# Fitting a minibinder to ribonuclease H

A surface that mixes exposed hydrophobic groups with charged side chains poses a chemical problem: a binder must cover the greasy parts without stranding a charge away from water. The target here, a ribonuclease H from Nitrososphaerota, offers such a surface across strands, loops and helices. All the structures and binding effects described below come from computation rather than experiment.

Target sequence: MKALKIFFDGSSHGNPGPSGIGIIILDELGRILVKFSKFIGFGTNNEAEYHALIEALRRAIHLNAEKIELYSDSELVVKQVKGVYSVKDEKLKRLHLKCVELLKNFKEFEIKYIPRELNVEADRLANDAIAKYLKKIEK

Starting 75-residue minibinder: MTKEERLAEVEAMMRELYDAWEIYSAEFSKLDDEAIKRGKKSAEYIRVKRIVEELSDEQMVLFIEKVSLKKKLAQ

Predicted structure:
């Protein structure tokens, strides 16, 4: 069974503010298959986290993964994806629903909370995307 | 105009731009879903994507000014 480990993070510099996503996908041996970042416009931290998850799932589908392990430093996203917390915000409901639909493409998935200190590379990628966009506009 | 007055003006403009950006971003999300299902991007997809990008650019320009004004006022 092809299995991937996926670290994702969304960052927003304000609430709402300029937002970016960072994604790292590893194979079973811990080798990096994907290292991706993108500026995603303006939004909240929770919206950015969900956008990061959506992009990570799309990429895992293109890699033909059957099993995925998702790692997030957002307790809210982890618990909402697990179905432990309800999703009340209408924008987050739409993003959450998209994640649920994408997750149906895998035979198995797990989502796990990790402390921020263990998600540093995904965080750095998200913030780098914002910084690059800032430099583009400042020129 | 004082720095305080300009900051208030910038924040008001940013709220207006964010409201517009939200509307077009929701529309773009639907167009993006359609593009994935069909395997092609419509003319409307391209047009709305550009609007979202322009609104994002405008918001970033004002965000840069907001940060600068806040730093000057904190001195």
């Amino acid at each position: 069974m092809k299995a991937l480990k996926i670290f994702f993070d969304g960052s927003s510099h304000g609430n709402p503010g300029p937002s970016g996503i960072g994604i790292i996908i590893l194979d079973e041996l811990g080798r990096i298959l994907v290292k991706f970042s993108k500026f995603i416009g303006f939004g909240t931290n929770n919206e950015a986290e969900y956008h990061a998850l959506i992009e990570a799932l799309r990429r895992a589908i293109h890699l033909n993964a059957e099993k995925i392990e998702l790692y997030s430093d957002s307790e809210l996203v982890v618990k909402q994806v697990k179905g432990v917390y309800s999703v009340k915000d209408e924008k987050l409901k739409r993003l959450h629903l998209k994640c649920v639909e994408l997750l149906k493409n895998f035979k198995e998935f797990e989502i796990k909370y990790i402390p921020r200190e263990l998600n540093v590379e995904a965080d750095r990628l998200a913030n780098d995307a914002i910084a690059k966009y800032l430099k583009k506009i400042e020129k | 105009m004082t720095k305080e007055e300009r900051l208030a003006e910038v924040e008001a403009m940013m709220r207006e731009l964010y409201d517009a950006w939200e509307i077009y971003s929701a529309e773009f999300s639907k167009l993006d879903d359609e593009a994935i299902k069909r395997g092609k991007k419509s003319a409307e997809y391209i047009r709305v994507k550009r609007i979202v990008e322009e609104l994002s650019d405008e918001q970033m320009v004002l965000f840069i000014e907001k940060v600068s004004l806040k730093k000057k006022l904190a001195q």

Two binder helices face the target. Every mutation is in the binder, and each variant is compared with the parent sequence, the best design up to that point.

## The two contact helices

What happens when S56N, Q59D, F63Y and I64A arrive together? Binder S56 only grazes the target, Q59 rests on target F42, F63 on target P18 and F42, and I64 on target L134, I137 and E138.

Prediction: The variant scores far below the parent sequence and finds no reliable binding mode. Lost hydrophobic packing is plausible, but this variant cannot single out one mutation.

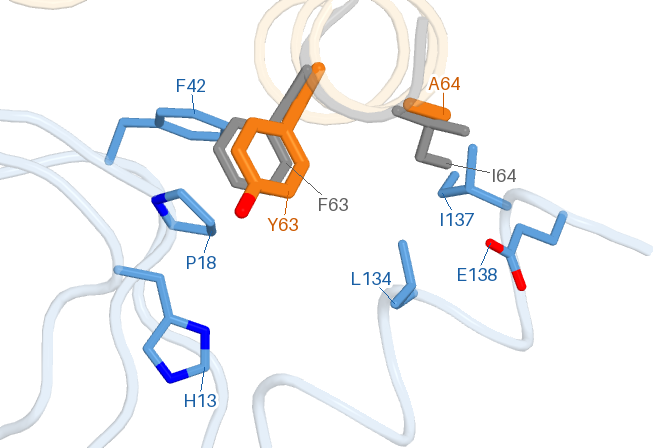
F63Y and I64A overlaid on the parent pose near target P18, F42, L134 and I137, with old side chains gray, new ones orange and target residues blue. In every panel, a dashed line is a polar contact in that particular model; a bond that most other predictions lack is treated as absent in the text.

How does E22L fare? Binder E22 forms a salt bridge with target K91 but also lies near the like charge of target E47.

Prediction: The mutation is predicted to be harmful, and the docking becomes uncertain. The salt bridge probably outweighs any repulsion.

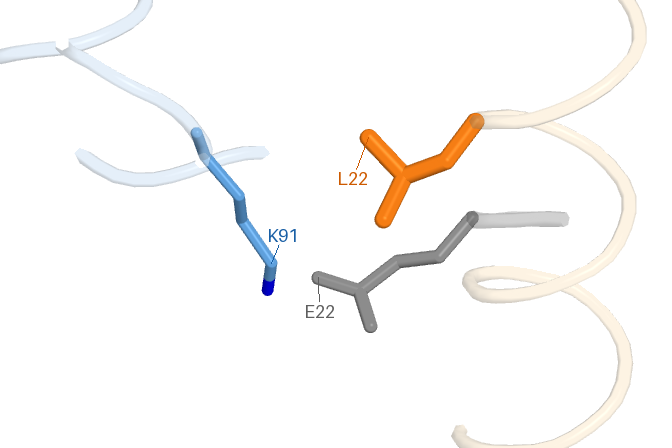
E22L beside target K91.

What about S29E, E53Q, D57I and F63K combined? Binder S29 has no stable contact, E53 brushes target Y133, D57 hydrogen-bonds to Y133 and touches target I137, and F63 covers target P18 and F42.

Prediction: The calculation strongly disfavors the set and yields no trustworthy complex. A lost hydrogen bond and a lysine on a nonpolar patch are both suspects.

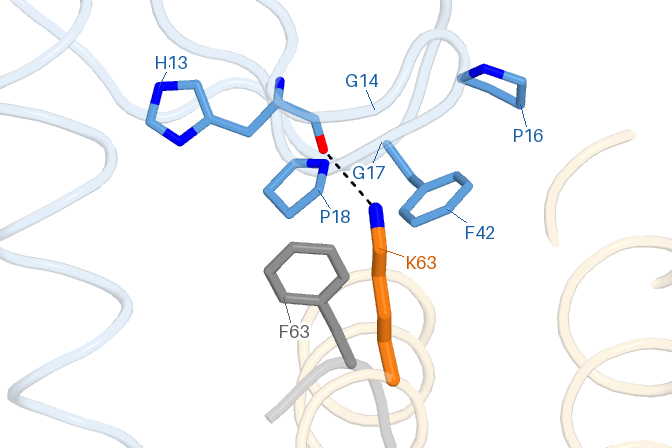
F63K near target H13, P18 and F42.

What does A26E do at a position where alanine has no lasting target contact?

Prediction: It is predicted to be neutral and is not kept. E26 forms a salt bridge with target R94, but an exposed ion pair may do little more than repay the cost of shedding water.

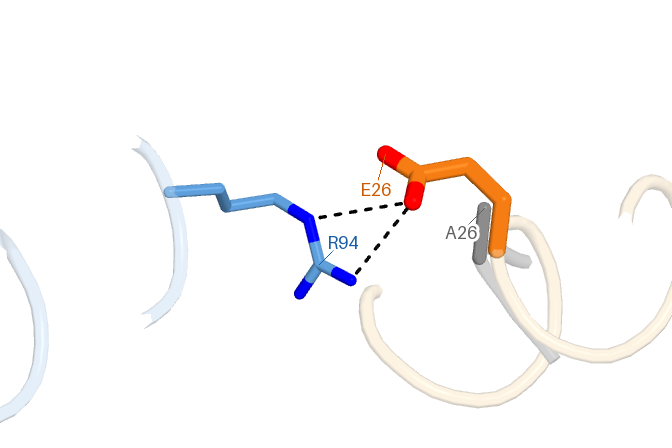
A26E beside target R94.

## Helix 2 and the target's C-terminal helix

What is the effect of I64A alone, shortening the side chain that lies against target L134, I137 and E138?

Prediction: Predicted affinity falls sharply, and no dependable pose remains. Alanine is probably too small to cover this patch, which could suffice to explain the first variant's result.

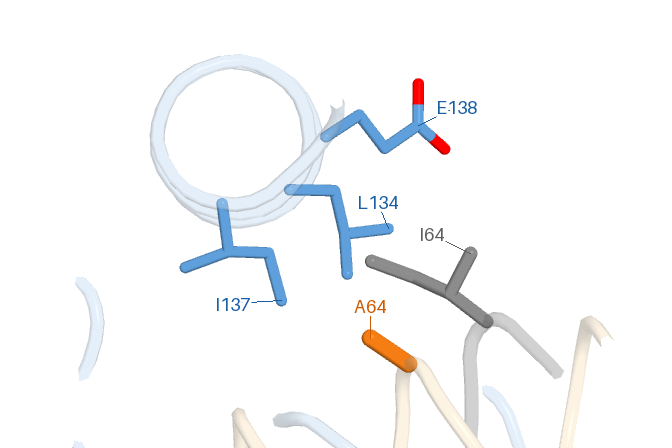
I64A facing target L134, I137 and E138.

How does D57A compare? The binder's aspartate hydrogen-bonds to target Y133 and leans on I137.

Prediction: The variant scores below the parent sequence, with its placement in doubt. Alanine has no side-chain acceptor for the tyrosine hydroxyl, a likely cause.

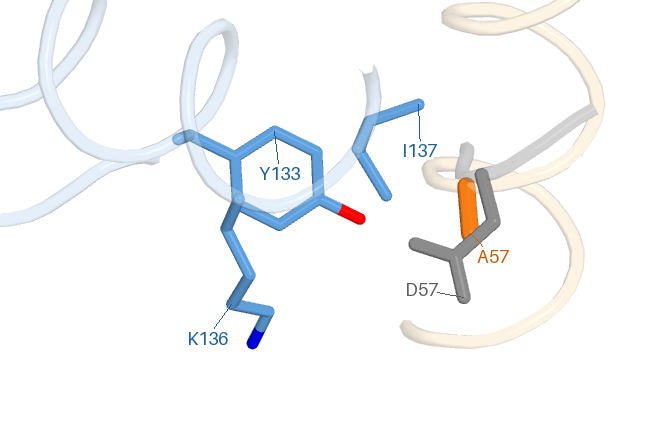
D57A near target Y133, K136 and I137.

What follows from F63I, which exchanges the ring lying on target P18 and F42 for a branched hydrophobe?

Prediction: It is predicted to be highly deleterious, leaving no convincing pose. Flat rings stack well on proline, so shape may matter as much as hydrophobicity.

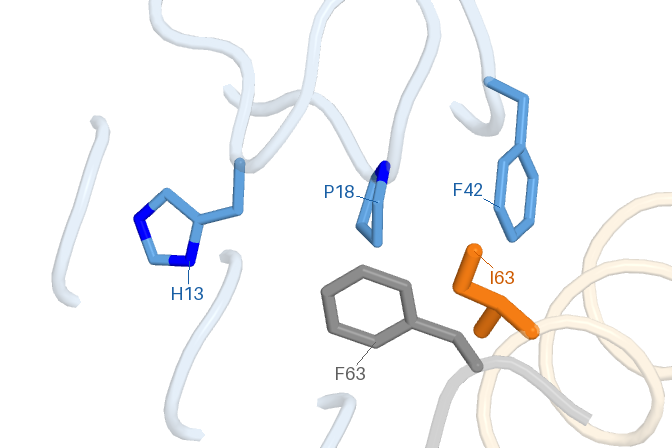
F63I near target H13, P18 and F42.

And I64W, which puts a large ring where isoleucine meets target L134, I137 and E138?

Prediction: The calculation disfavors it and cannot place the binder with confidence. With alanine also disfavored, the patch appears to need a particular size and shape.

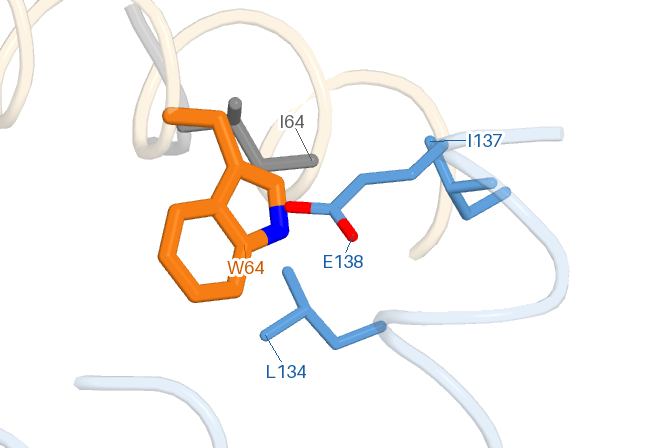
I64W overlaid on the parent pose at target L134, I137 and E138.

## Around target F42 and R58

How does the interface respond to Y18W? Binder Y18 sits against target P16 and F42 and hydrogen-bonds to K91.

Prediction: Predicted affinity falls steeply, and the binding mode is unresolved. Tryptophan lacks the hydroxyl and may be too wide for this spot.

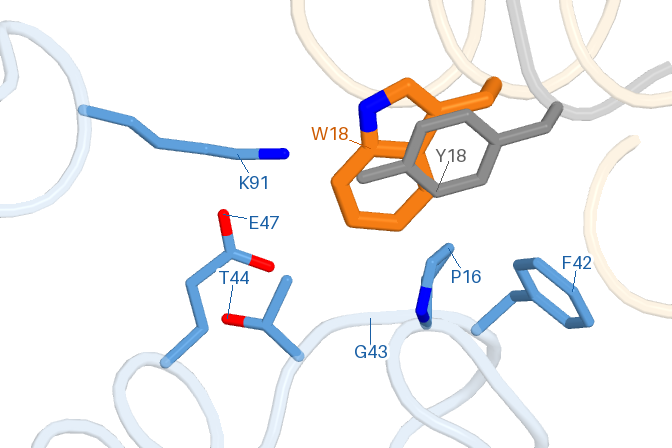
Y18W near target P16, F42 and K91.

What does Q59M change, given that the binder's glutamine lies on target F42?

Prediction: The variant scores far above the parent sequence and takes its place. M59 touches the same F42, so the gain likely comes from presenting a nonpolar thioether to the ring instead of an amide.

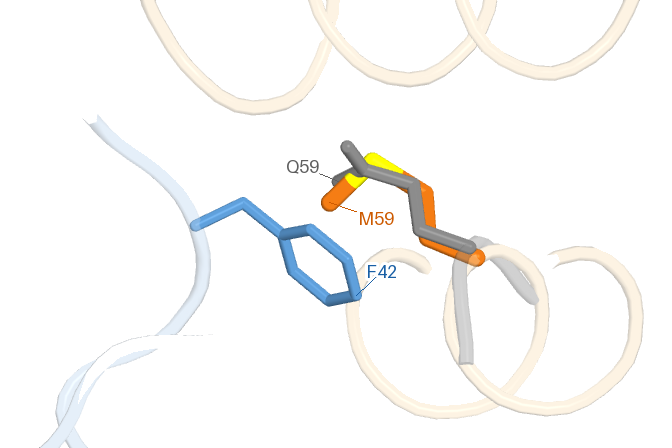
Q59M beside target F42.

What about I36F, where isoleucine leans only on target R58?

Prediction: The calculation strongly favors it, and it joins Q59M in the parent sequence. F36 keeps R58 and reaches target I61, H62 and L102, apparently covering surface that isoleucine leaves open. Elsewhere, binder D57 gains a hydrogen bond to target Y133 involving the backbone.

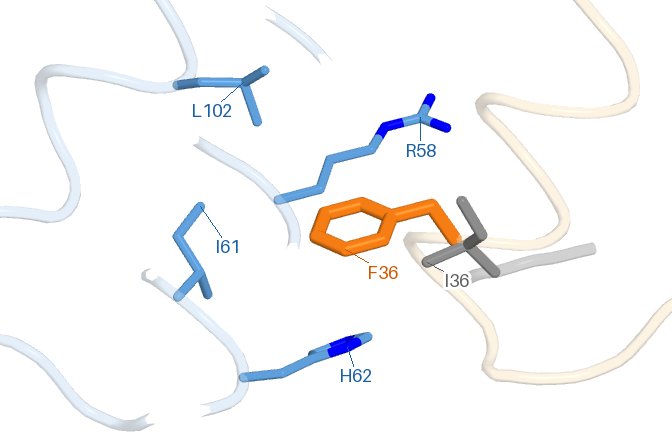
I36F among target R58, I61, H62 and L102.

What does F63Y do by itself? In the current parent sequence, F63 rests on target P18.

Prediction: It is predicted to be harmless but no better, so F63 stays. Y63 makes the same contact, suggesting that the ring does the work.

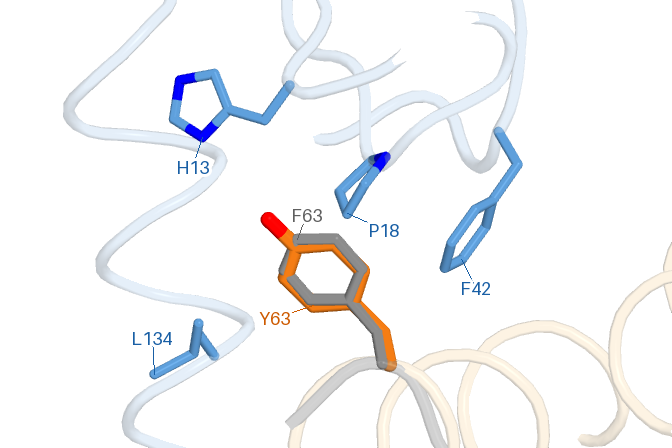
F63Y near target P18 and F42.

How do D33G, E53F, F63M and I64A fare together? Binder D33 now forms salt bridges with target R58 and K98, E53 skims target Y133, F63 meets target P18, and I64 covers target L134, I137 and E138.

Prediction: The variant scores far lower and has no credible pose. I64A was already costly alone, and lost salt bridges or a helix-loosening glycine could add to that.

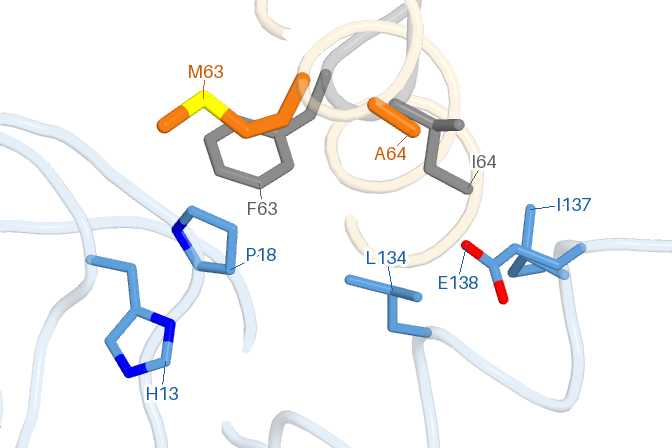
F63M and I64A overlaid on the parent pose near target P18, L134, I137 and E138.

What happens with W21R, replacing the indole that lies across target G41 and F42?

Prediction: It is predicted to be deleterious. R21 keeps G41 and hydrogen-bonds to the target I40 backbone, but gives up F42. Binder F63 picks up F42, while the backbone hydrogen bond between binder D57 and target Y133 disappears. An aromatic ring probably covers this strand better.

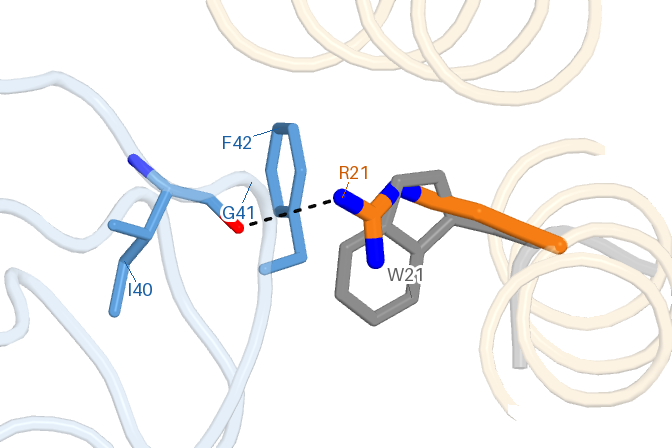
W21R beside target I40, G41 and F42.

And F63W, enlarging the ring on target P18?

Prediction: Predicted affinity holds about level, and the mutation is not kept. W63 also reaches target F42 and L134; the contacts do not explain why that brings no gain.

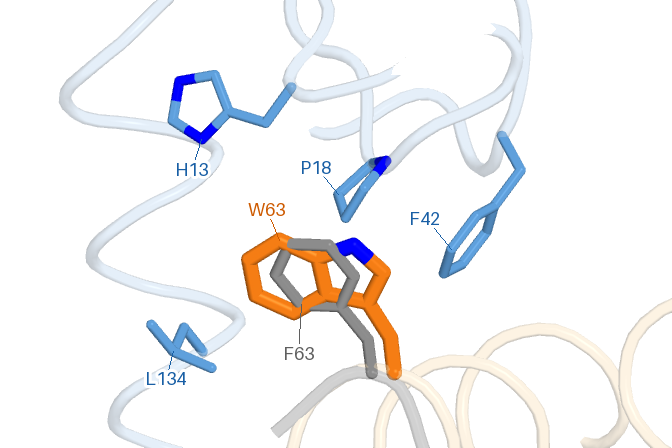
F63W near target P18, F42 and L134.

## The basic patch and the hydrophobic face

What is the effect of D33Y, at the aspartate paired with target R58 and K98?

Prediction: It is predicted to be very harmful. Y33 makes no persistent target contact, so the likely cost is the loss of charge pairing with nothing in return.

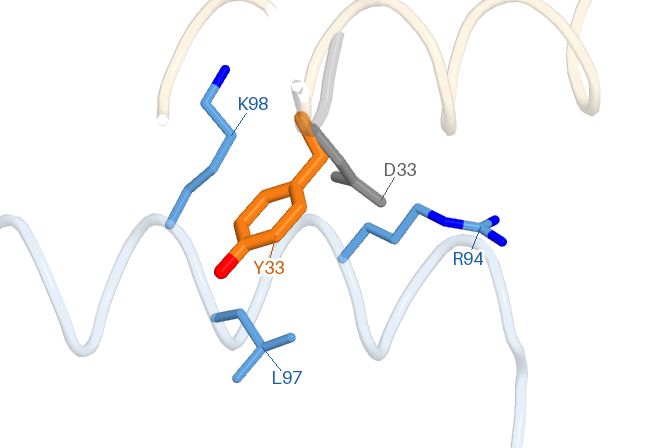
D33Y near target R94, L97 and K98, with the parent binder overlaid on the variant's pose.

How do W21Y, A26L, S29E and F63Y behave as a set? Binder W21 covers target G41 and F42, A26 has no stable partner, S29 now hydrogen-bonds to target K98, and F63 rests on target P18.

Prediction: Predicted affinity rises, and all four enter the parent sequence. Y21 keeps the packing and hydrogen-bonds to the target F42 backbone, L26 lies against target R94, and E29 forms salt bridges with R94 and K98. Y63 stays on target P18, and binder D57 loses its backbone hydrogen bond. F63Y was neutral alone, so the other three probably supply the gain, though their shares are unknown.

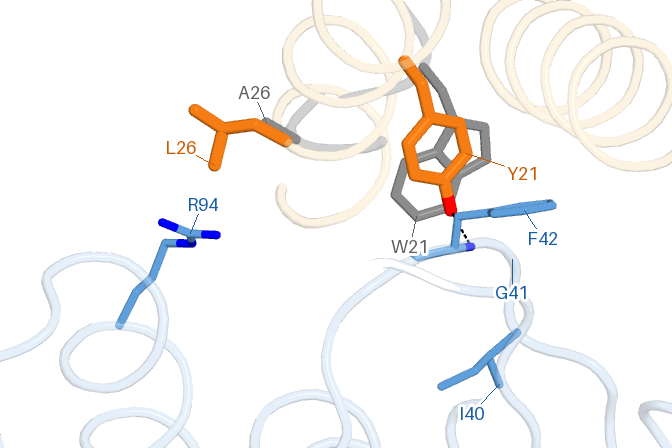
W21Y and A26L near target G41, F42 and R94.

What does I64Y do where isoleucine meets target L134, I137 and E138?

Prediction: The variant scores far below the parent sequence, without a well-defined complex. Like tryptophan, tyrosine seems a poor fit for this patch.

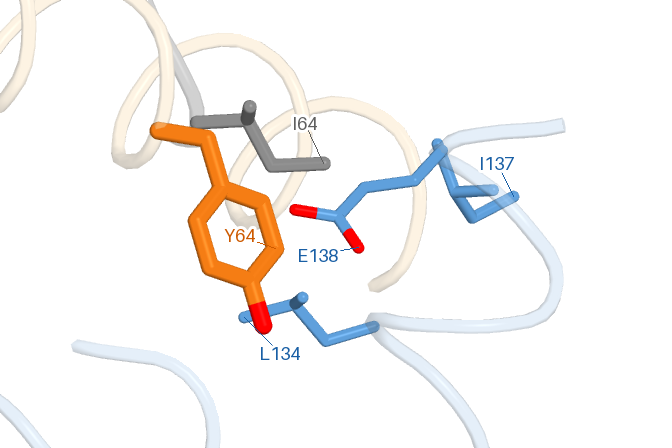
I64Y overlaid on the parent pose at target L134, I137 and E138.

What about E29Y, D32W, V61L and I64T together? Binder E29 pairs with target R94 and K98, D32 pairs with target R58, V61 grazes target I137, and I64 lies on target L134, I137 and E138.

Prediction: The calculation heavily disfavors the variant and gives no reliable docking. Removing acids from a basic surface and making position 64 more polar could both contribute.

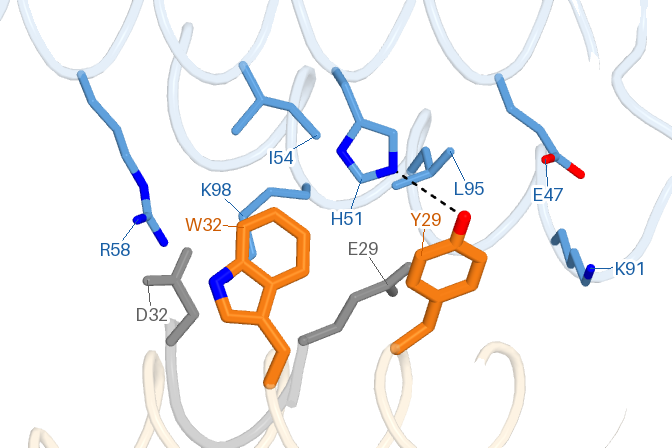
E29Y and D32W near target R58, K91 and K98.

## What the target asks of a binder

The best design carries W21Y, A26L, S29E, I36F, Q59M and F63Y. It scores far above the start, with a confidently predicted interface.

Final sequence: MTKEERLAEVEAMMRELYDAYEIYSLEFEKLDDEAFKRGKKSAEYIRVKRIVEELSDEMMVLYIEKVSLKKKLAQ

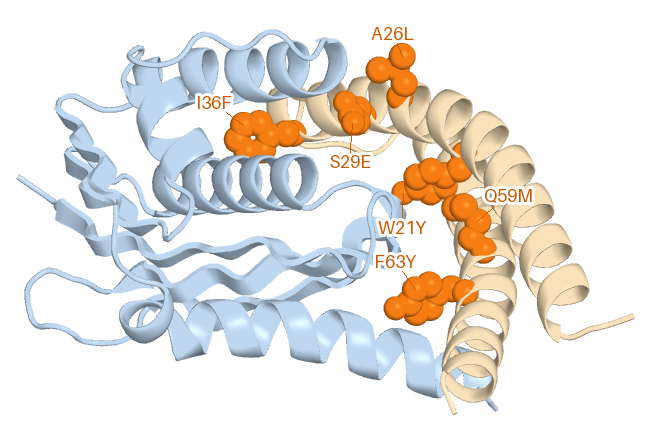
The final complex, with the target pale blue, the binder pale orange and side chains that differ from the start as orange spheres.

The predictions favor nonpolar cover around target P16, P18 and F42: binder Y18, an aromatic ring at 21, methionine at 59, and phenylalanine, tyrosine or tryptophan at 63. Against the target's C-terminal helix they favor isoleucine at 64 and the hydrogen-bonding D57. Binder M60 packs centrally there, though it is never varied.

Along the basic patch, they favor acids at binder 22 and 33, facing target K91 and R58, and phenylalanine at 36, reaching target I61 and L102. Binder L26, E29 and D32 also complement this patch in the model, but none is tested alone.

They disfavor removing the acids at 22, 33 or 57, shrinking position 64 or making it aromatic, and placing tryptophan at 18, arginine at 21 or isoleucine at 63. An added contact does not by itself guarantee higher predicted affinity.